# Mutating a nanobody against a Chloroflexota MIP18 family-like domain

The nanobody covered a surface of loops and helices on a MIP18 family-like domain-containing protein from Chloroflexota. This surface was largely nonpolar, with aromatic, aliphatic and proline side chains interspersed with glutamates. No experimental data stood behind the structures or binding outcomes; both were predictions.

Target sequence: MKTQLKERKMDEQKVIQALSQVEHPEIGSTLVDLGMVKDIQVEGDHVSLKLVLPMLGIPPAIRDYMINSLQQAVADQGVKVQVALAEMTPQERQRFFMMEQQNWKG

Starting nanobody: QVQLVESGGGLVQAGDSLRLACAASGITSFIRMMGWFRQAPGKEREYIARILTAGGKTYYADSVKGRYTISRDNAKNTAYLQMNSLKPEDTANYYCAAANFLLSIPFFEESAYWGQGTQVTVSS

Folding the sequences together gives this model.
């Protein structure tokens, strides 16, 4: 009982940690730190999350790169990522643009 | 939606200078960078220069470094390309580009708003 619950908590924590380390393709920062990944919920062999965009007109190639990076981060754990798209609030967008300017890889 | 209109092209002699302008209109408050590309007949489009709207940092292709200067007037939402010491090989159609994100060149070219171009012809 305790061992099975601890192993489930460890597996969930490993999934969340792996997703939290995924970086933006153009910005030297993680998607979580940029406010682009929120509401990570691990349920069995699935994880759901929100990919939060500064605006919905983000280039498809960059959006797809981020989604693929999130899936690859947990692929070795047998977990599939389900992504819901969302748009940043004005405050979140302002912070995102500040971090982009400071950390953009050039 | 962003619209870009280039101006300032024309016929000049080798060694001359020319200044191009690119005026942005529409929803311009999200523009994070503007830039210039060029395309000579029968050649692929070539990156020239970029400028960031915040802070004004500039970047140049090696082919034009030292001869071209990109600048921006924030109040007019207009980018400029000052071209000095022009050579016949600078003959091309010059395109303005703008993006709502800071992008590396491949992503910028793929996702930019584009102007229709302005022709620069440099005679020897």
């Amino acid at each position: 009982m305790k061992t099975q619950l601890k192993e489930r908590k460890m597996d969930e924590q490993k999934v969340i940690q792996a997703l939290s380390q995924v970086e933006h393709p153009e910005i030297g920062s993680t998607l979580v730190d940029l406010g682009m990944v929120k509401d990570i919920q691990v349920e069995g062999d699935h994880v759901s999350l929100k990919l939060v965009l500064p605006m919905l007109g983000i280039p498809p190639a960059i959006r797809d790169y981020m989604i693929n990076s999130l899936q690859q981060a947990v692929a070795d754990q047998g977990v599939k990522v389900q992504v819901a798209l969302a748009e940043m609030t004005p405050q979140e967008r302002q912070r995102f643009f500040m971090m982009e300017q400071q950390n953009w890889k050039g | 939606q962003v619209q870009l209109v280039e101006s300032g092209g024309g016929l000049v002699q080798a060694g001359d200078s020319l200044r191009l302008a690119c005026a942005a209109s529409g929803i311009t408050s999200f523009i994070r960078m503007m830039g210039w590309f060029r395309q000579a007949p029968g050649k692929e489009r070539e990156y020239i220069a970029r400028i960031l709207t915040a802070g004004g940092k500039t970047y140049y292709a090696d082919s034009v470094k030292g001869r071209y200067t990109i600048s921006r007037d924030n109040a007019k939402n207009t980018a400029y390309l000052q071209m000095n010491s022009l050579k016949p090989e600078d003959t091309a159609n010059y395109y303005c580009a703008a993006a709502n994100f800071l992008l590396s060149i491949p992503f910028f070219e793929e996702s930019a708003y584009w102007g229709q171009g302005t022709q620069v012809t440099v005679s020897s």

Residues were numbered sequentially along each chain, not by an antibody scheme, and belong to the nanobody unless marked as the target's. At the start, CDR1 met target Met55, Arg93, Phe97 and Glu100, while CDR2 gathered around target Trp104. CDR3 reached from that tryptophan to target Glu26 and the patch around target Pro59 and Ile62. Each mutant was made from the reference, the best design so far, and compared with it.

Mutant 1. Arg32→Ile greatly reduced predicted binding. In CDR1, Arg32 had formed a salt bridge with target Glu100, lain against target Phe97 and hydrogen-bonded to that residue's backbone. The mutant could not be placed reliably, plausibly because isoleucine lacked arginine's charge and reach.

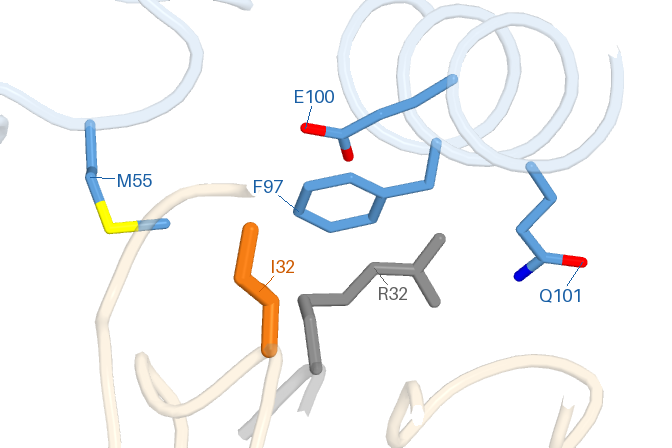
Arg32→Ile near target Phe97 and Glu100, with the old side chain gray, the new one orange and target residues blue. Only one of the repeated predictions is pictured each time, with dashes for its possible hydrogen bonds; the text goes by what most predictions agree on, which may be fewer bonds.

Mutant 2. Leu102→Asn underperformed badly in silico. This CDR3 leucine had rested against target Glu100 and Trp104 and hydrogen-bonded to both through its backbone. No dependable complex emerged, suggesting that a small polar amide was a poor replacement for hydrocarbon beside the indole ring.

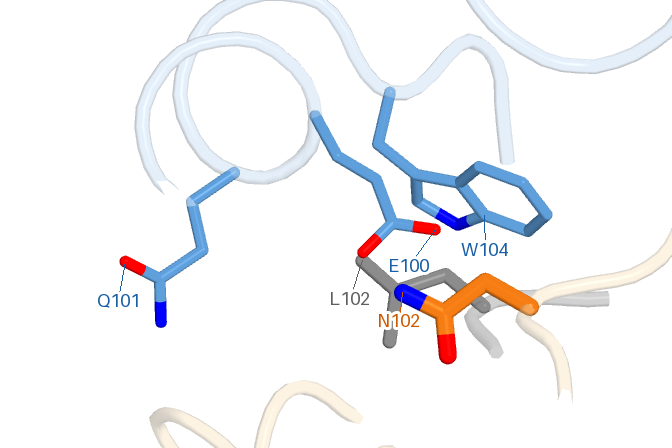
Leu102→Asn beside target Glu100, Gln101 and Trp104.

Mutant 3. Phe101→Met improved predicted binding and became the reference. In CDR3, phenylalanine had touched target Pro54, Met55, Ile58, Pro59 and Phe96; methionine settled against target Ile58, Pro59 and Ile62. Asn100 gained a hydrogen bond to the backbone of target Gly57, and Leu103 reached target Ile62. The flexible, still nonpolar side chain may have let the loop seat better.

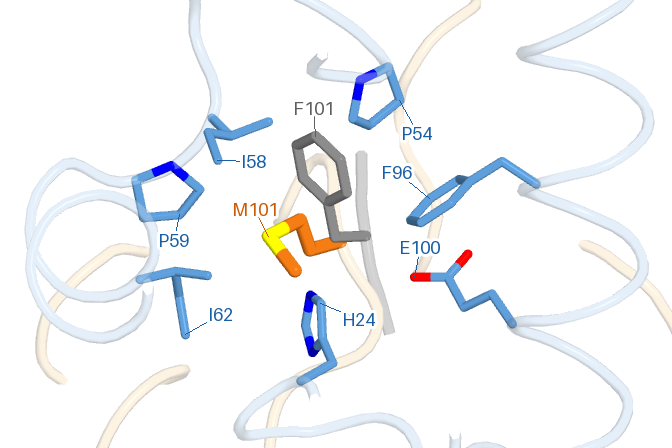
Phe101→Met among target Pro54, Ile58, Pro59, Ile62 and Phe96.

Mutant 4. With Leu52→Arg/Leu103→Gly, predicted binding was sharply reduced. Leu52 in CDR2 had contacted target Trp104, and Leu103 in CDR3 had covered target Ile62. The mutant's placement was uncertain, and losing either nonpolar side chain could have been responsible.

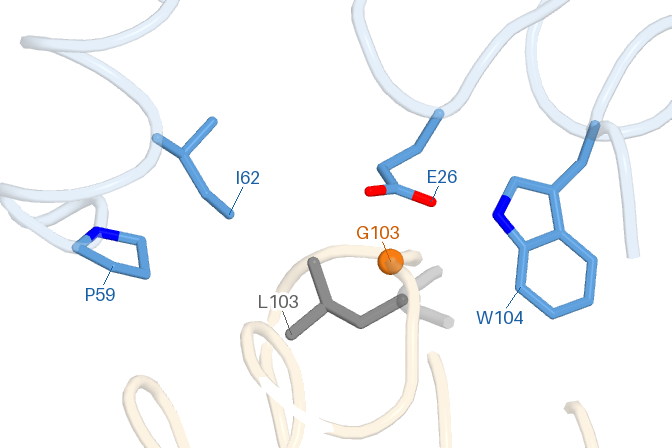
Leu103→Gly with target Glu26, Pro59, Ile62 and Trp104.

Mutant 5. Arg50→Lys underperformed the reference in silico. The CDR2 arginine had lain against target Trp104, whereas lysine only grazed target Trp104 and Gly106. Since the charge was conserved, arginine's flat guanidinium group probably suited the indole better.

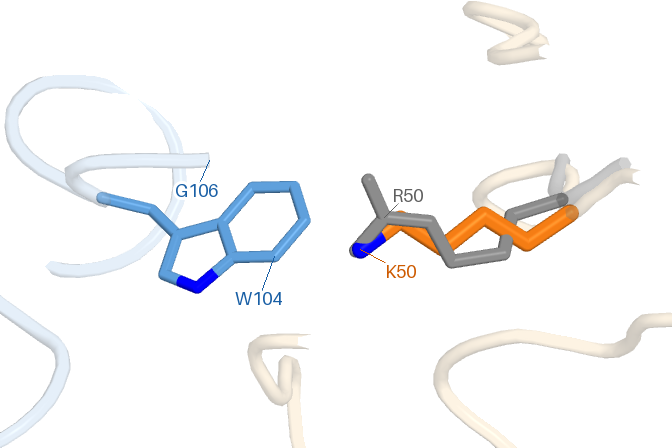
Arg50→Lys beside target Trp104 and Gly106.

Mutant 6. Leu102→Ile/Phe107→Ser greatly reduced predicted binding. Leu102 had adjoined target Glu100 and Trp104, and Phe107, also in CDR3, had covered target Glu26, Ala61 and Ile62. No convincing arrangement was found. Either branching near the backbone at 102 or removal of the ring at 107 might have spoiled the fit.

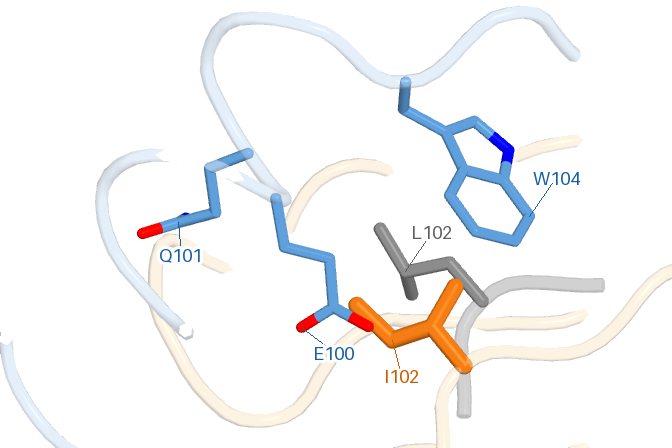
Leu102→Ile near target Glu100, Gln101 and Trp104.

Mutant 7. Arg50→Trp/Ser111→Tyr underperformed by a wide margin in silico. Arg50 had met target Trp104, and Ser111 in CDR3 had met target Pro59. Bulky rings may have crowded these sites, though the model was too uncertain to show it.

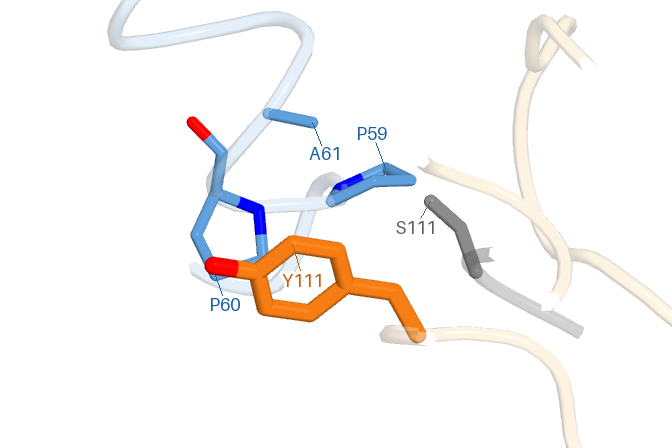
Ser111→Tyr, laid onto the earlier design's pose, near target Pro59, Pro60 and Ala61.

Mutant 8. For Arg50→Lys/Ser111→Gln, predicted binding was reduced. Lysine retained contact with target Trp104 and hydrogen-bonded to the backbone of target Gly106, which Tyr59 now also touched. Glutamine stayed on target Pro59. However, Phe30 and Asn100 left target Met55, and Asn100 lost its bond to target Gly57, perhaps outweighing the gains.

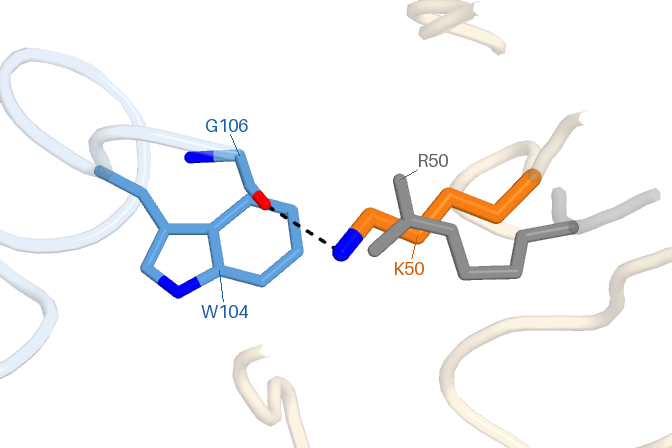
Arg50→Lys with target Trp104 and Gly106.

Mutant 9. Leu102→Ser/Ser104→Pro fell far below the reference in silico. Ser104 in CDR3 had hydrogen-bonded to target Glu26 through both backbone and hydroxyl. Proline could donate neither bond, and serine at 102 offered target Trp104 little nonpolar surface. Either change might explain the absence of a credible complex.

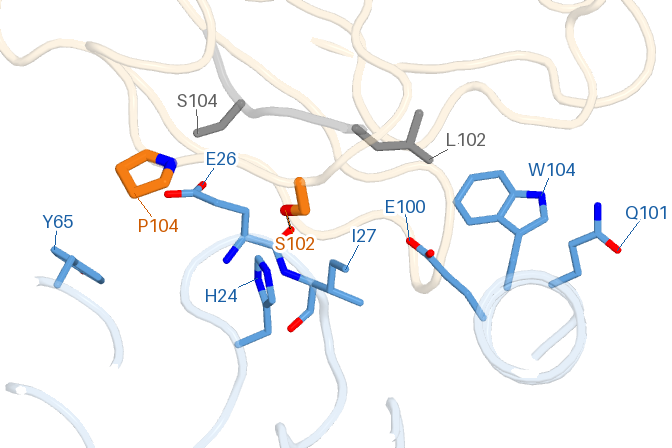
Leu102→Ser/Ser104→Pro near target Glu26, Glu100 and Trp104.

Mutant 10. Ser104→Val alone reduced predicted binding severely. The nanobody had no well-defined position on the target. Valine removed the hydroxyl that had bonded to target Glu26, and its branched bulk may also have obstructed the backbone bond to that glutamate.

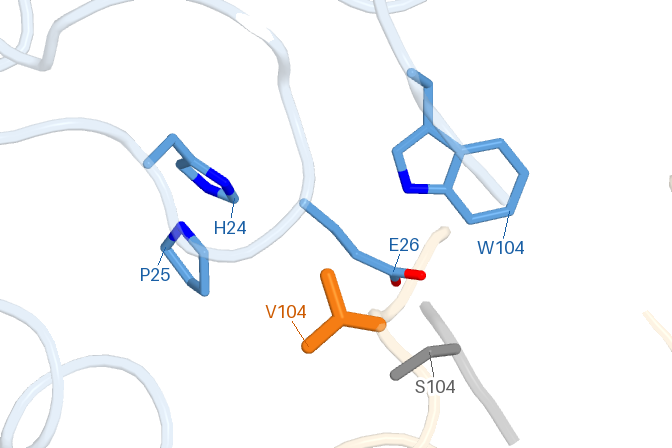
Ser104→Val beside target His24, Pro25 and Glu26.

Mutant 11. Arg32→Tyr/Phe107→Met strongly underperformed in silico. Tyrosine could not reproduce the salt bridge to target Glu100, and methionine lacked the ring that had covered target Glu26, Ala61 and Ile62. No trustworthy structure resulted, and the two effects could not be separated.

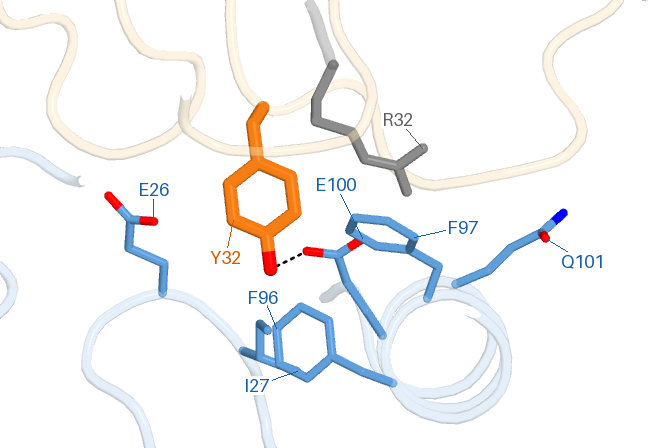
Arg32→Tyr near target Phe96, Phe97 and Glu100.

Mutant 12. Leu102→Phe/Ser104→Gly left predicted binding essentially unchanged and was not carried forward. Phenylalanine preserved leucine's contacts and added target Gln101. Glycine lost the hydroxyl bond to target Glu26 but kept the backbone bond, and Leu103 now touched that glutamate too. The hydroxyl thus seemed dispensable in this pairing, pointing to bulk as valine's likelier problem.

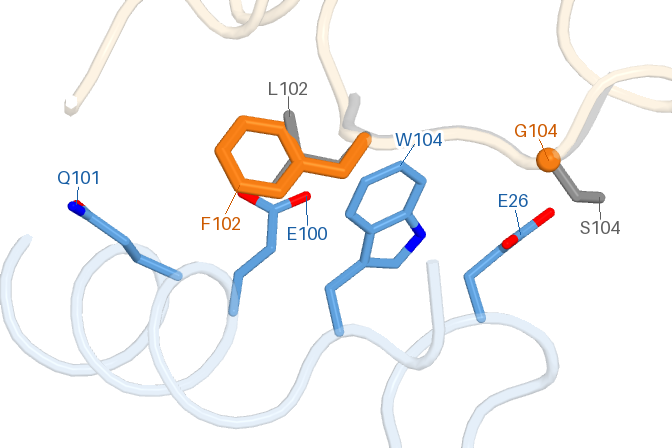
Leu102→Phe/Ser104→Gly with target Glu26, Glu100, Gln101 and Trp104.

Mutant 13. Asn100→Phe reduced predicted binding. This CDR3 position still touched target Met55 but no longer hydrogen-bonded to the backbone of target Gly57. A nonpolar ring apparently could not make up for that polar link.

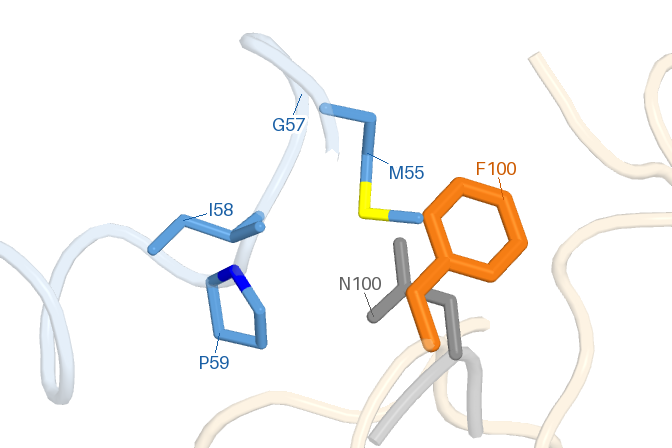
Asn100→Phe beside target Met55, Gly57, Ile58 and Pro59.

Mutant 14. Tyr59→Met/Leu102→Arg underperformed in silico. Tyr59 in CDR2 had leaned on target Trp104, while methionine made no lasting contact. Arg102 remained against target Glu100 and Trp104 but kept a backbone hydrogen bond only to the latter. Losing the aromatic neighbor or adding charge beside the tryptophan may have been costly.

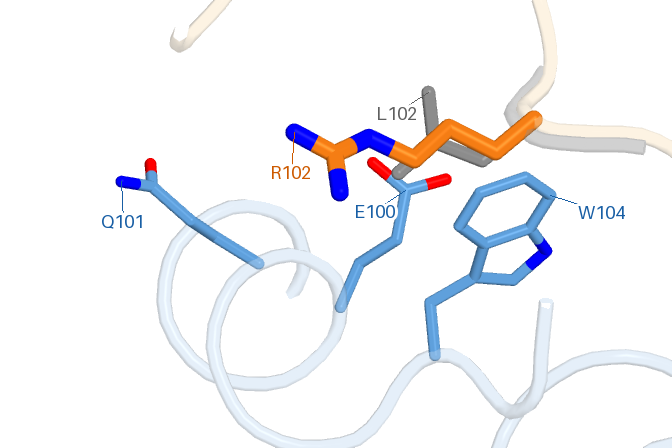
Leu102→Arg near target Glu100, Gln101 and Trp104.

Mutant 15. After Arg32→Tyr/Glu110→Asp, predicted binding was greatly reduced. The complex could not be modelled with confidence. Glu110 in CDR3 had merely brushed target Ala61, so losing Arg32's salt bridge to target Glu100 was the likelier cause, consistent with the other mutations at 32.

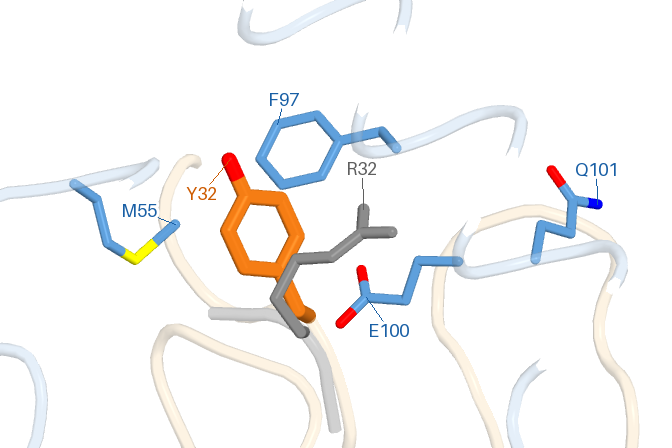
Arg32→Tyr with target Met55, Phe97, Glu100 and Gln101.

Mutant 16. Leu102→Pro/Phe107→His outperformed the reference in silico and replaced it. Proline stayed against target Glu100 and Trp104 without leucine's backbone hydrogen bonds. Histidine kept contact with target Glu26 and Ile62, lost target Ala61 and added a hydrogen bond to the glutamate. Leu103 also reached target Glu26, while Phe30 left target Met55. A stiffer loop or the new polar bond may have helped, but neither mutation was tested alone.

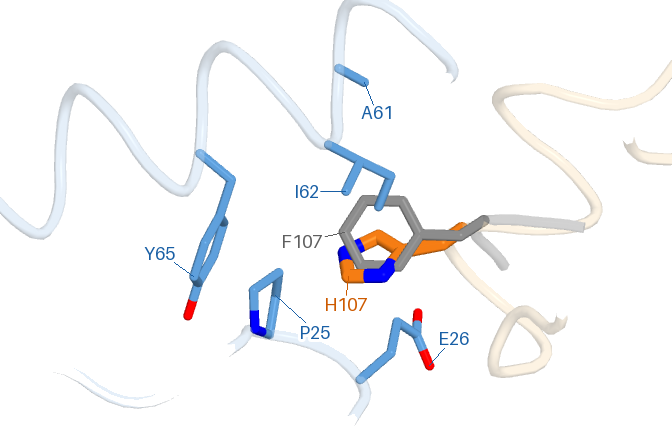
Phe107→His among target Pro25, Glu26, Ala61, Ile62 and Tyr65.

Mutant 17. Ile105→Pro/His107→Phe improved predicted binding and became the reference. The restored phenylalanine gave up the hydrogen bond but spread across target Pro25, Glu26, Ala61, Ile62 and Tyr65. Position 105 made no persistent target contact before or after, so any contribution from proline probably came through CDR3's shape. Tyr59 traded packing against target Trp104 for a hydrogen bond to it and reached target Gly106, and Glu110 settled on target Ala61. Leu52 lost target Trp104, and Leu103 lost target Glu26. The gain could not be assigned to either mutation alone.

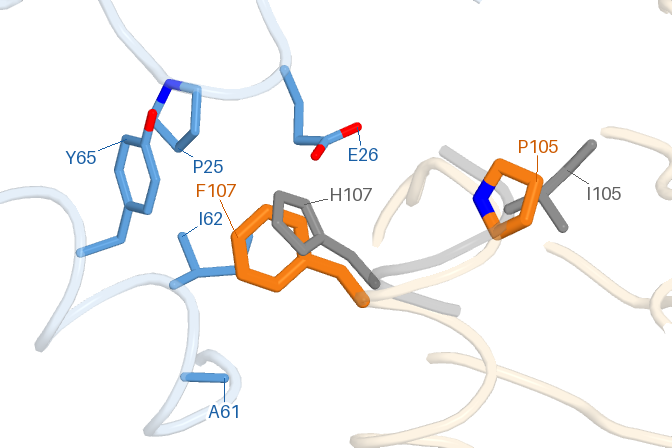
Ile105→Pro/His107→Phe with target Pro25, Glu26, Ala61, Ile62 and Tyr65.

Mutant 17 was the best design overall, differing from the start by Phe101→Met/Leu102→Pro/Ile105→Pro. It far outperformed the starting nanobody in silico, with an interface predicted at moderate confidence.

Final nanobody: QVQLVESGGGLVQAGDSLRLACAASGITSFIRMMGWFRQAPGKEREYIARILTAGGKTYYADSVKGRYTISRDNAKNTAYLQMNSLKPEDTANYYCAAANMPLSPPFFEESAYWGQGTQVTVSS

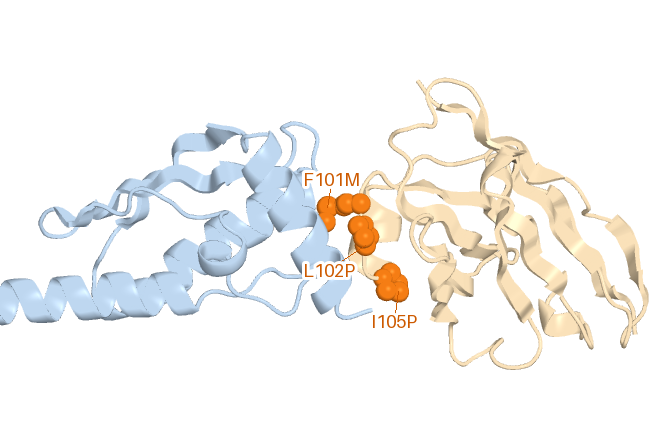
The whole final complex, with the target pale blue, the nanobody pale orange and side chains that differ from the start as orange spheres.

Against this target, the predictions favored arginine at 32 to pair with target Glu100, and Arg50 and Tyr59 beside target Trp104 and Gly106. In CDR3, they favored a hydrogen-bonding asparagine at 100 for target Gly57, and nonpolar Met101, Leu103 and Phe107 around target Ile62. Position 104 suited a small residue whose backbone could bond to target Glu26. Prolines at 102 and 105 were favored too, although each arrived with another mutation.

The clearest changes to avoid, by prediction, were isoleucine at 32, lysine at 50, phenylalanine at 100, asparagine at 102 and valine at 104. Paired mutations also argued, less directly, against tyrosine at 32, proline at 104, bulky rings at 50 and 111, and stripping the nonpolar side chains from 103 and 107.